# Mutating an antibody Fv against a bacterial BON domain-containing protein

The surface that this antibody Fv covers on its target, a bacterial BON domain-containing protein, is a set of strands and their adjoining loops. Leucines and valines lie there among glutamates, aspartates and arginines.

Target sequence: MQDRGERPEPGSASPGPLFEIRVRGHLGEKWSDWLGDLQVELLDSGEMVLTGRLADQAALMGLLNRLSRLNLTLLSVRQVSP

Starting Fv: VH: QVQLQQSGADLVRPGASVKLSCTASGFSITYQNIHWVKQRPEQGLEWIGRIFPYDGVTKYAPKFQDKATLTADTSSNTAYLQLSSLTSEDTAVYYCGRVLYQASWGQGTTLTVSS VL: DIVMTQSQKLMSTSVGDRVSITCKASQILTGLVAWYQQKPGQSPKPLIYLVTRRHTGVPDRFTGSGSGTDFTLTINNVQSDDLADYFCLQSLQTPFTFGAGTKLELK

Structure prediction before any mutation:
Amino acid sequence: MQDRGERPEPGSASPGPLFEIRVRGHLGEKWSDWLGDLQVELLDSGEMVLTGRLADQAALMGLLNRLSRLNLTLLSVRQVSP
Amino acid sequence: QVQLQQSGADLVRPGASVKLSCTASGFSITYQNIHWVKQRPEQGLEWIGRIFPYDGVTKYAPKFQDKATLTADTSSNTAYLQLSSLTSEDTAVYYCGRVLYQASWGQGTTLTVSS
Amino acid sequence: DIVMTQSQKLMSTSVGDRVSITCKASQILTGLVAWYQQKPGQSPKPLIYLVTRRHTGVPDRFTGSGSGTDFTLTINNVQSDDLADYFCLQSLQTPFTFGAGTKLELK
């Protein structure tokens, strides 16, 4: 059933679930380069929201680990749609 | 009160370049993606690209890759759209704005390219 | 590029009616669909983001719905102030793309 012949491109070409990730903290170096197609917005509340598709749970955990290394406090992770 | 104030209408010659400005008040552009959109009367809305002013990283629609240059100056809270090698196809209203949780758009800048 | 199709260019209605404006995407969208209102000589005004969420100050008679490729903006109890052009936007994948718009007018 599954096709193993194709490798995903960097940033994943396949649709995945849409995530909304809220963090708080200080931004460091040029971190937006590694976000891929995720959209970033600093809300008036001081929360930062990252929104976009992540291919699977491993991609999500990789992102969360990167956010932790930037000393950003994770406030919430929500799957907004399948 | 949140506002994006855009530069005034401009009339320019074909072949010239123009730099349109977009100054925010009520919020800092530094940690916001600032988007630019072109609107022609019968053509609808076209996304040009976006910039993240904190680090200057941009993304462009392919058709604007060689036409538009997005920059920002966080000290003046201003984003810029530069259009090069102007033709009559560049005659449009240009908007800057934010497009997701706190969507807000400027009043638009009318650009006319006339020989 | 993802194409956003608004098949009805013009819709006629009466004050008090319920109107549904549709937008169809050329591929499955996972929730990054927005709706905008535009009146002549004005910039687009944000109404809905993330398919269903109203922006601050938008009356609750405006509701968004849909999933997959089919999305709808519903205006309940249409007011004369609601007569405008309405556009959908997908912001899932660059380049971001807009529908061509649906003009709402009085009968």
């Amino acid at each position: 059933m599954q096709d193993r012949g194709e490798r995903p491109e960097p940033g994943s070409a396949s649709p995945g679930p849409l995530f909304e990730i809220r963090v708080r903290g200080h931004l460091g170096e040029k971190w937006s380069d590694w976000l891929g197609d995720l959209q970033v917005e600093l809300l008036d509340s001081g929360e930062m929201v990252l929104t976009g598709r992540l291919a699977d749970q491993a991609a999500l955990m990789g992102l969360l680990n990167r956010l932790s290394r930037l000393n950003l406090t994770l406030l919430s992770v929500r799957q907004v749609s399948p | 009160q949140v506002q994006l104030q855009q530069s005034g209408a401009d009339l320019v010659r074909p072949g010239a370049s123009v730099k349109l400005s977009c100054t925010a008040s009520g919020f800092s552009i530094t940690y916001q993606n600032i988007h630019w959109v072109k609107q022609r009367p019968e053509q609808g809305l076209e996304w040009i690209g976006r910039i993240f002013p904190y680090d200057g990283v941009t993304k462009y629609a392919p058709k604007f890759q060689d036409k538009a240059t997005l920059t920002a100056d966080t000290s003046s809270n201003t984003a810029y759209l530069q259009l090069s090698s102007l033709t009559s196809e560049d005659t449009a209203v240009y908007y800057c704005g934010r497009v997701l949780y706190q969507a807000s758009w400027g009043q638009g800048t009318t650009l006319t390219v006339s020989s | 590029d993802i194409v956003m199709t608004q098949s009805q260019k013009l819709m006629s209605t009466s004050v008090g009616d319920r109107v549904s404006i549709t937008c169809k995407a050329s591929q499955i969208l996972t929730g990054l669909v927005a709706w905008y209102q535009q009146k002549p000589g004005q910039s687009p005004k944000p109404l809905i983001y993330l398919v269903t969420r109203r922006h601050t100050g938008v009356p609750d008679r405006f509701t968004g719905s849909g999933s997959g490729t089919d999305f709808t903006l519903t205006i309940n109890n249409v007011q004369s102030d609601d007569l405008a052009d309405y556009f959908c936007l997908q912001s899932l994948q660059t380049p971001f793309t807009f529908g061509a718009g649906t003009k709402l007018e009085l009968k």

Every structure here is computed, and each effect reflects a model's assessment of the interface rather than a measurement. Numbering is sequential along each chain. Antibody residues are labelled heavy or light, and each candidate is made from the template, the best design so far.

## Candidate 1: heavy Tyr101Pro

Heavy Tyr101, in CDR-H3, lies against target Glu20, Glu41, Leu43 and Val49. It hydrogen-bonds to Glu20 through its side chain and to Glu41 through its backbone. Taken on its own, Tyr101Pro appears to strongly disfavor predicted binding, and the template stays.

The variant has no reliable modelled placement. Proline lacks both the aromatic ring and the backbone NH, and either loss could matter.

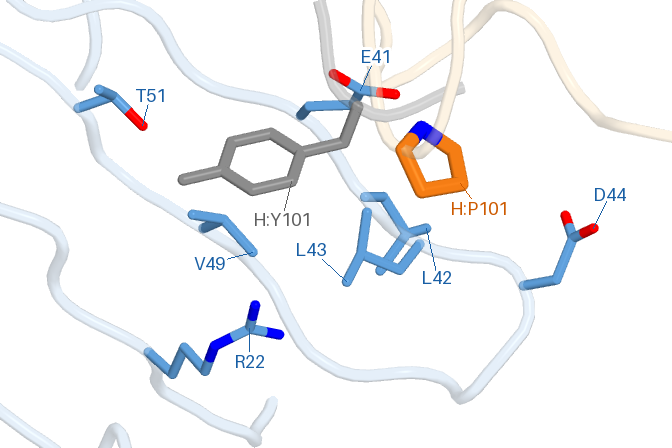
Heavy Tyr101Pro is laid onto the template's pose, with the old side chain gray, the new one orange, and target residues including Glu41, Leu43 and Val49 blue. These views use one predicted model apiece and draw its polar contacts as dashes; a bond that most other predictions lack is treated as absent in the text.

## Candidate 2: heavy Tyr54Thr

Heavy Tyr54, in CDR-H2, rests on target Leu27 and hydrogen-bonds to the backbone of target Gly28. For the Tyr54Thr variant, we'd expect binding on par with the template's, so it is not adopted.

Threonine makes no lasting contact, which suggests that the tyrosine's interactions bring little net benefit.

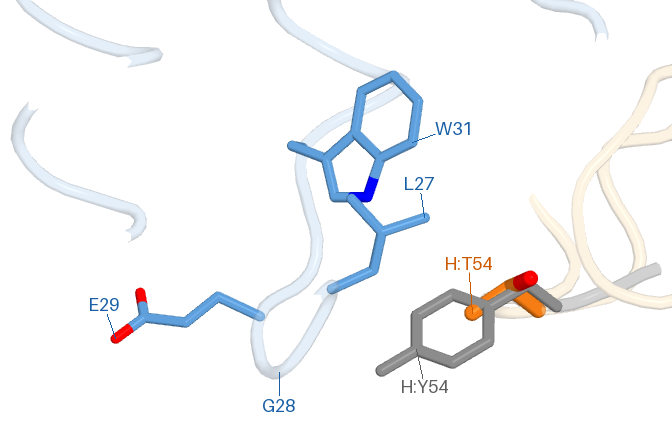
Heavy Tyr54Thr is shown with target Leu27, Gly28, Glu29 and Trp31.

## Candidate 3: heavy Asn33Met

Heavy Asn33, in CDR-H1, only grazes target Val40. After Asn33Met, the predicted affinity is higher, and this candidate becomes the template.

Methionine packs against target Gln39 and Val40, probably because its longer, nonpolar side chain reaches surface that asparagine leaves uncovered. Heavy Tyr31 also gains contact with target Met48, and heavy Arg50 hydrogen-bonds to the target backbone at Gly36 and Leu38.

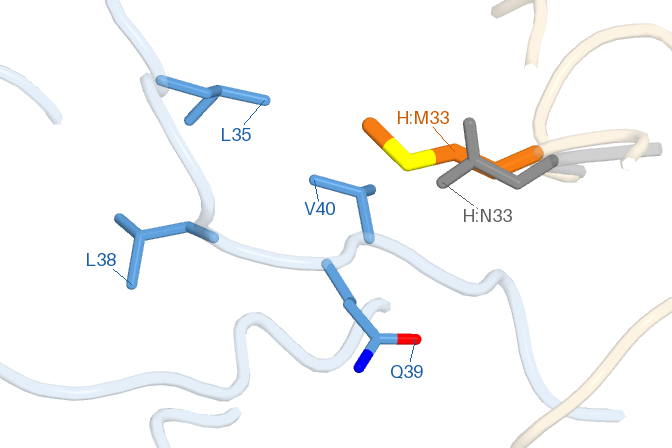
Heavy Asn33Met is shown with target Leu35, Leu38, Gln39 and Val40.

## Candidate 4: heavy Tyr101Ile and light Ser91Gly

In this template, heavy Tyr101 adds a hydrogen bond to target Thr51 to its earlier contacts. Light Ser91, in CDR-L3, bonds to target Gln39 through both backbone and side chain. Summed up briefly, the prediction for this pair is much worse, and both mutations are dropped.

No dependable pose emerges. Branched isoleucine may substitute poorly for a flat ring, while glycine removes a hydroxyl and may loosen its loop, but their effects cannot be separated.

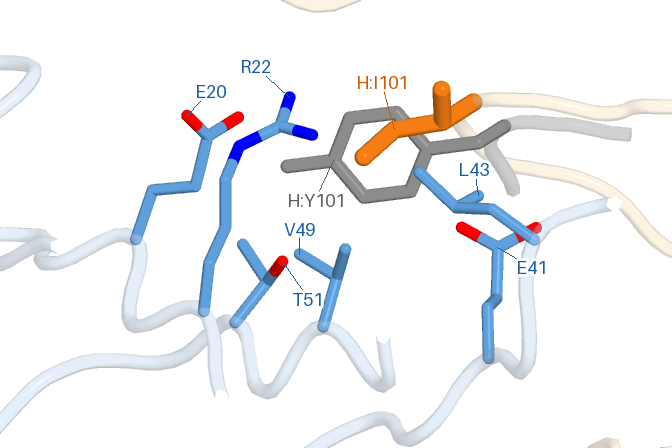
Heavy Tyr101Ile is shown with target Glu20, Glu41, Leu43, Val49 and Thr51.

## Candidate 5: heavy Tyr101Pro

Proline again replaces the heavy-chain tyrosine that covers target Glu20, Glu41, Leu43 and Val49, now with heavy Met33 present. Here Tyr101Pro sharply lowers predicted binding, and the template is unchanged.

The pose is again uncertain. The added packing in CDR-H1 apparently cannot compensate for this change in CDR-H3.

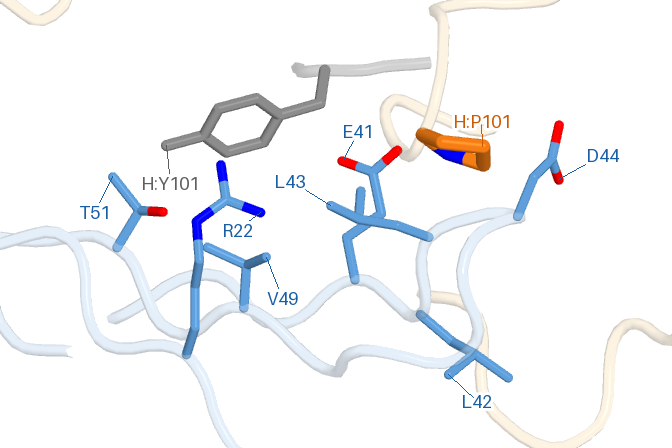
Heavy Tyr101Pro is laid onto the template's pose beside target Glu41, Leu43, Val49 and Thr51.

## Candidate 6: light Leu50Tyr

Light Leu50, in CDR-L2, brushes target Leu18, Glu20 and Val80. Taken on its own, Leu50Tyr appears to disfavor binding in the model, so leucine stays.

The tyrosine hydrogen-bonds to target Glu20 and lies against Thr51 and Val80. However, Glu20 loses its salt bridge with light Arg53 and its packing with heavy Tyr101, and light Gln93 loses a hydrogen bond to target Arg53. The larger ring seems to disturb more than it adds.

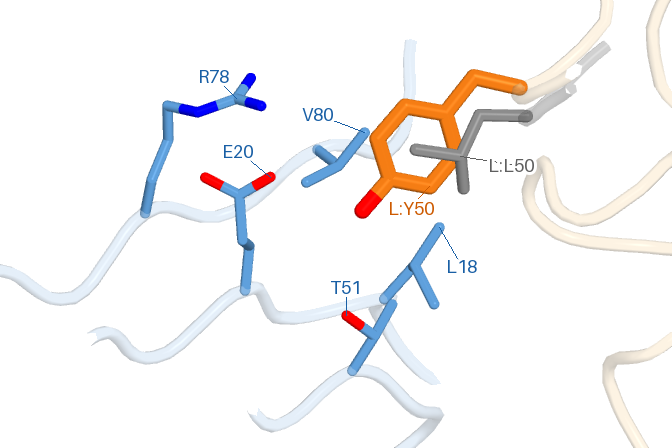
Light Leu50Tyr is shown with target Leu18, Glu20, Thr51 and Val80.

## Candidate 7: heavy Tyr101Phe and light Arg53Thr

The hydroxyl of heavy Tyr101 bonds to target Glu20 and Thr51. Light Arg53, in CDR-L2, forms a salt bridge with that glutamate but sits near target Arg78. For this double variant, we'd expect binding to match the template's, and neither mutation is kept.

Phenylalanine preserves the ring's packing and the backbone bond to target Glu41. The new threonine has no steady partner, while light Thr94 gains a backbone bond to target Asp37. The ring probably matters more than its hydroxyl, and relief of charge repulsion may offset the lost salt bridge.

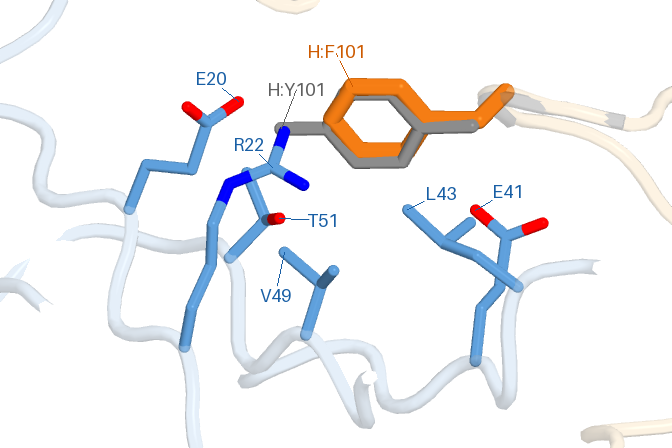
Heavy Tyr101Phe is shown with target Glu20, Glu41, Leu43, Val49 and Thr51.

## Candidate 8: light Leu29Asn and light Leu92Asp

Light Leu29, in CDR-L1, has no consistent target contact, and light Leu92, in CDR-L3, leans on target Arg53. After both mutations, the computed affinity is higher, and the pair enters the template.

Light Asp92 forms a salt bridge with target Arg53. Light Asn29 makes backbone hydrogen bonds with target Arg53 and Ser81 and touches Pro82, while CDR-H2 contacts also shift. Polar partners plausibly suit this patch better than leucines, though neither mutation can be credited alone.

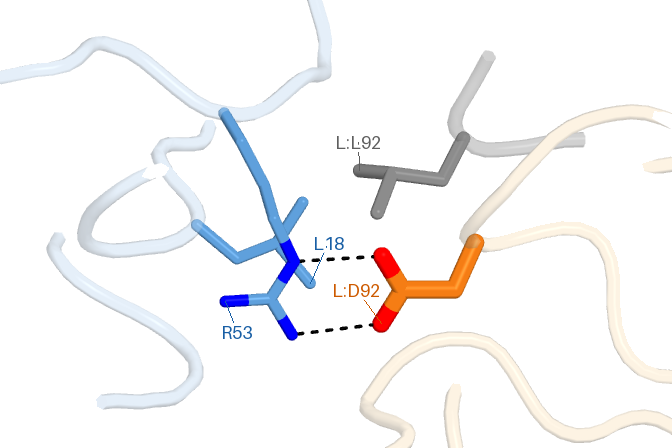
Light Leu92Asp is shown with target Leu18 and Arg53.

## Candidate 9: light Thr94Arg

Light Thr94, in CDR-L3, makes no persistent target contact in this template. In a word, the prediction for Thr94Arg is neutral, and threonine stays.

Arginine forms a salt bridge with target Asp37. That aspartate already pairs with heavy Lys59, so another positive partner may add little.

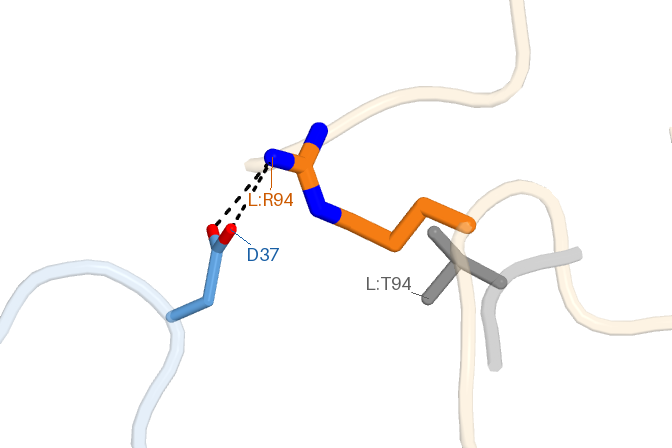
Light Thr94Arg is shown with target Asp37.

## Candidate 10: heavy Gln102Trp

Heavy Gln102, in CDR-H3, packs against target Glu41 and Leu43, hydrogen-bonding to Glu41 and to the target backbone at Leu42 and Asp44. Here Gln102Trp greatly lowers modelled binding and is discarded.

Tryptophan lies against target Leu43 and Asp44 and keeps the backbone bond to Glu41, but glutamine's side-chain bonds vanish. Among other shifts, heavy Tyr31 loses its backbone pairing with target Leu42. Bulk seems a poor replacement for a well-placed amide.

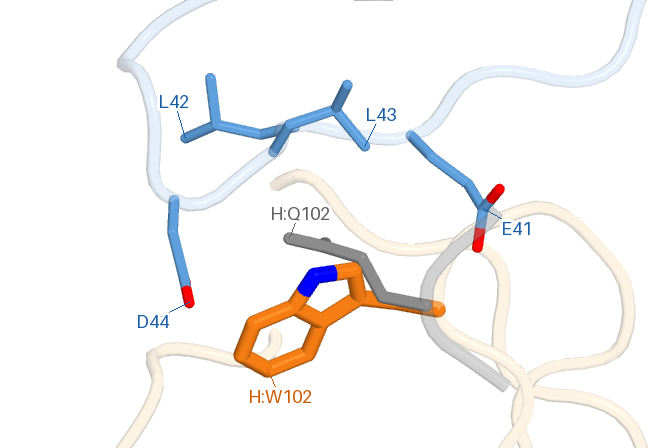
Heavy Gln102Trp is shown with target Glu41, Leu42, Leu43 and Asp44.

## Candidate 11: heavy Lys59Asp

Heavy Lys59, in CDR-H2, forms a salt bridge with target Asp37. Taken on its own, Lys59Asp is predicted to disfavor binding, so lysine stays.

The new aspartate puts negative charge beside target Asp37, likely turning attraction into repulsion. Heavy Tyr101 also loses its bond to target Thr51.

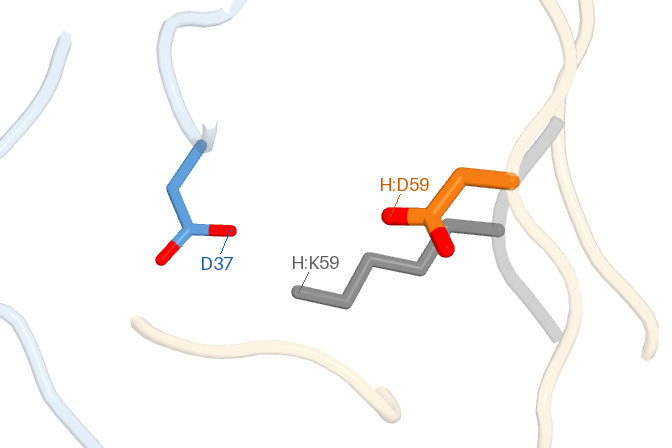
Heavy Lys59Asp is shown with target Asp37.

## Candidate 12: heavy Arg98Ser

Heavy Arg98, in CDR-H3, has only glancing contact with target Glu41. For the Arg98Ser variant, we'd expect weaker binding than the template's, and it is set aside.

Serine's contact is just as marginal. Heavy Gln102, however, gives up its side-chain bond and packing with target Glu41 while gaining a bond to Asp44, and heavy Tyr31 loses its backbone pairing with target Leu42. The arginine may help hold these neighbors in position.

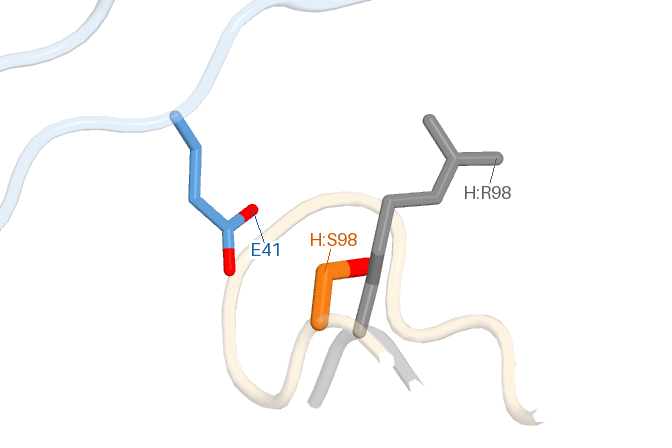
Heavy Arg98Ser is shown with target Glu41.

## Candidate 13: heavy Tyr54Val

Heavy Tyr54 now touches target Leu27, Glu29, Lys30 and Trp31 and hydrogen-bonds to the Glu29 backbone. After Tyr54Val, the predicted affinity is higher, and valine joins the template.

Valine sits against target Glu29 and Trp31. Heavy Tyr31 and heavy Phe52 both gain packing with that tryptophan, and the former bonds to the backbone of target Gly28. A compact nonpolar residue may let these rings settle closer. Similarly sized threonine is neutral in candidate 2, which could reflect its polarity or the different template.

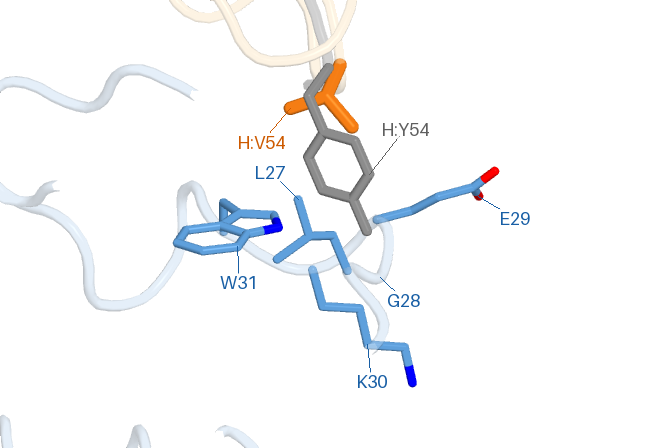
Heavy Tyr54Val is shown with target Leu27, Gly28, Glu29, Lys30 and Trp31.

## Candidate 14: heavy Phe52Met and light Gln93Asn

Heavy Phe52, in CDR-H2, nestles against target Trp31, Leu35 and Val40, while light Gln93, in CDR-L3, skims target Pro15. In a word, the pair's predicted binding is worse, and neither is carried forward.

Methionine keeps contact with target Trp31 and Val40 but misses Leu35. Asparagine finds no steady partner, and light Leu50 loses its packing with target Val80. Poorer coverage of the hydrophobic patch is a plausible cause, though neither mutation is tested alone.

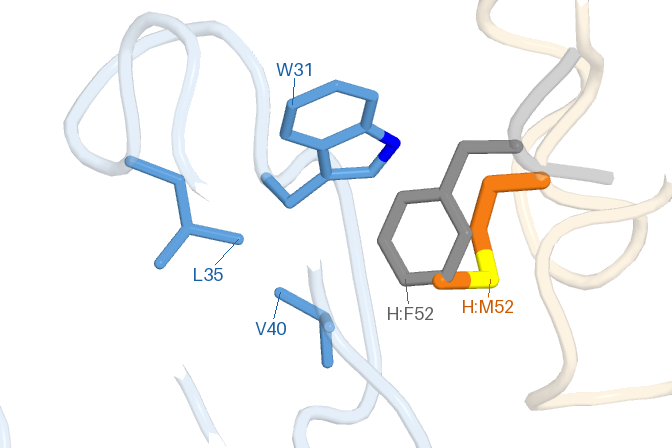
Heavy Phe52Met is shown with target Trp31, Leu35 and Val40.

## Candidate 15: light Gly31Arg

Light Gly31, in CDR-L1, lies just within reach of target Leu18, Arg53 and Ser81. Here Gly31Arg keeps predicted binding steady, and the template stands.

Arginine packs against target Val80 and Ser81, but light Leu50 and light Asn29 lose their respective contacts there, and heavy Tyr101 loses its bond to target Thr51. The gains and losses may cancel.

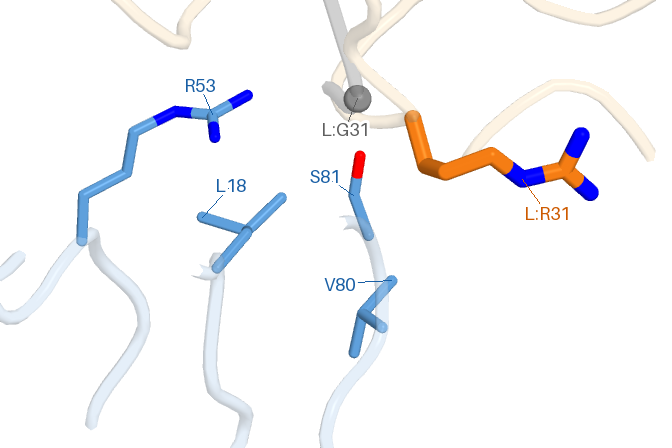
Light Gly31Arg is shown with target Leu18, Arg53, Val80 and Ser81.

## The resulting design

Candidate 13 is the best overall, carrying heavy Asn33Met and Tyr54Val with light Leu29Asn and Leu92Asp. Its predicted binding is far better than the starting Fv's, and its interface is modelled with confidence.

Final Fv: VH: QVQLQQSGADLVRPGASVKLSCTASGFSITYQMIHWVKQRPEQGLEWIGRIFPVDGVTKYAPKFQDKATLTADTSSNTAYLQLSSLTSEDTAVYYCGRVLYQASWGQGTTLTVSS VL: DIVMTQSQKLMSTSVGDRVSITCKASQINTGLVAWYQQKPGQSPKPLIYLVTRRHTGVPDRFTGSGSGTDFTLTINNVQSDDLADYFCLQSDQTPFTFGAGTKLELK

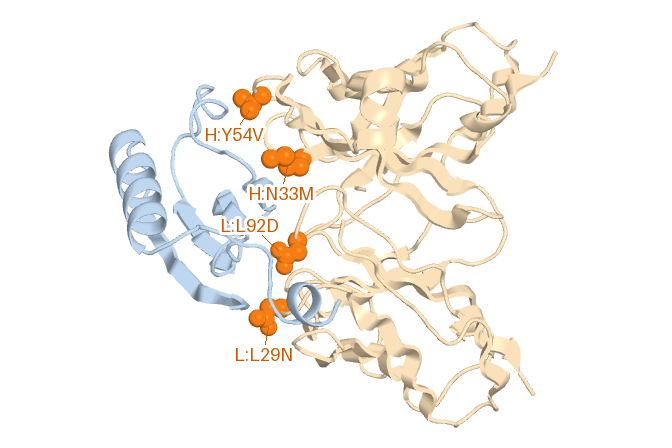
The whole final complex is shown with the target pale blue, the binder pale orange, and side chains that differ from the start as orange spheres.

## What this target wants from a binder

The predictions favor a CDR-H3 anchored along target Glu41 to Asp44, with an aromatic ring at heavy 101 and glutamine's hydrogen-bonding amide at heavy 102. Heavy Arg98 apparently supports this arrangement, while heavy Tyr31 pairs with the backbone of target Leu42.

Around target Trp31, Leu35 and Val40, they favor nonpolar side chains: methionine at heavy 33, compact valine at heavy 54 and probably phenylalanine at heavy 52. They also favor a positive charge at heavy 59 facing target Asp37, and light Asn29 together with light Asp92 around target Arg53.

They argue against proline at heavy 101, tryptophan at heavy 102, serine at heavy 98, an acid at heavy 59 and a bulky tyrosine at light 50. New contacts that displace those of CDR-H3 tend to bring no predicted gain.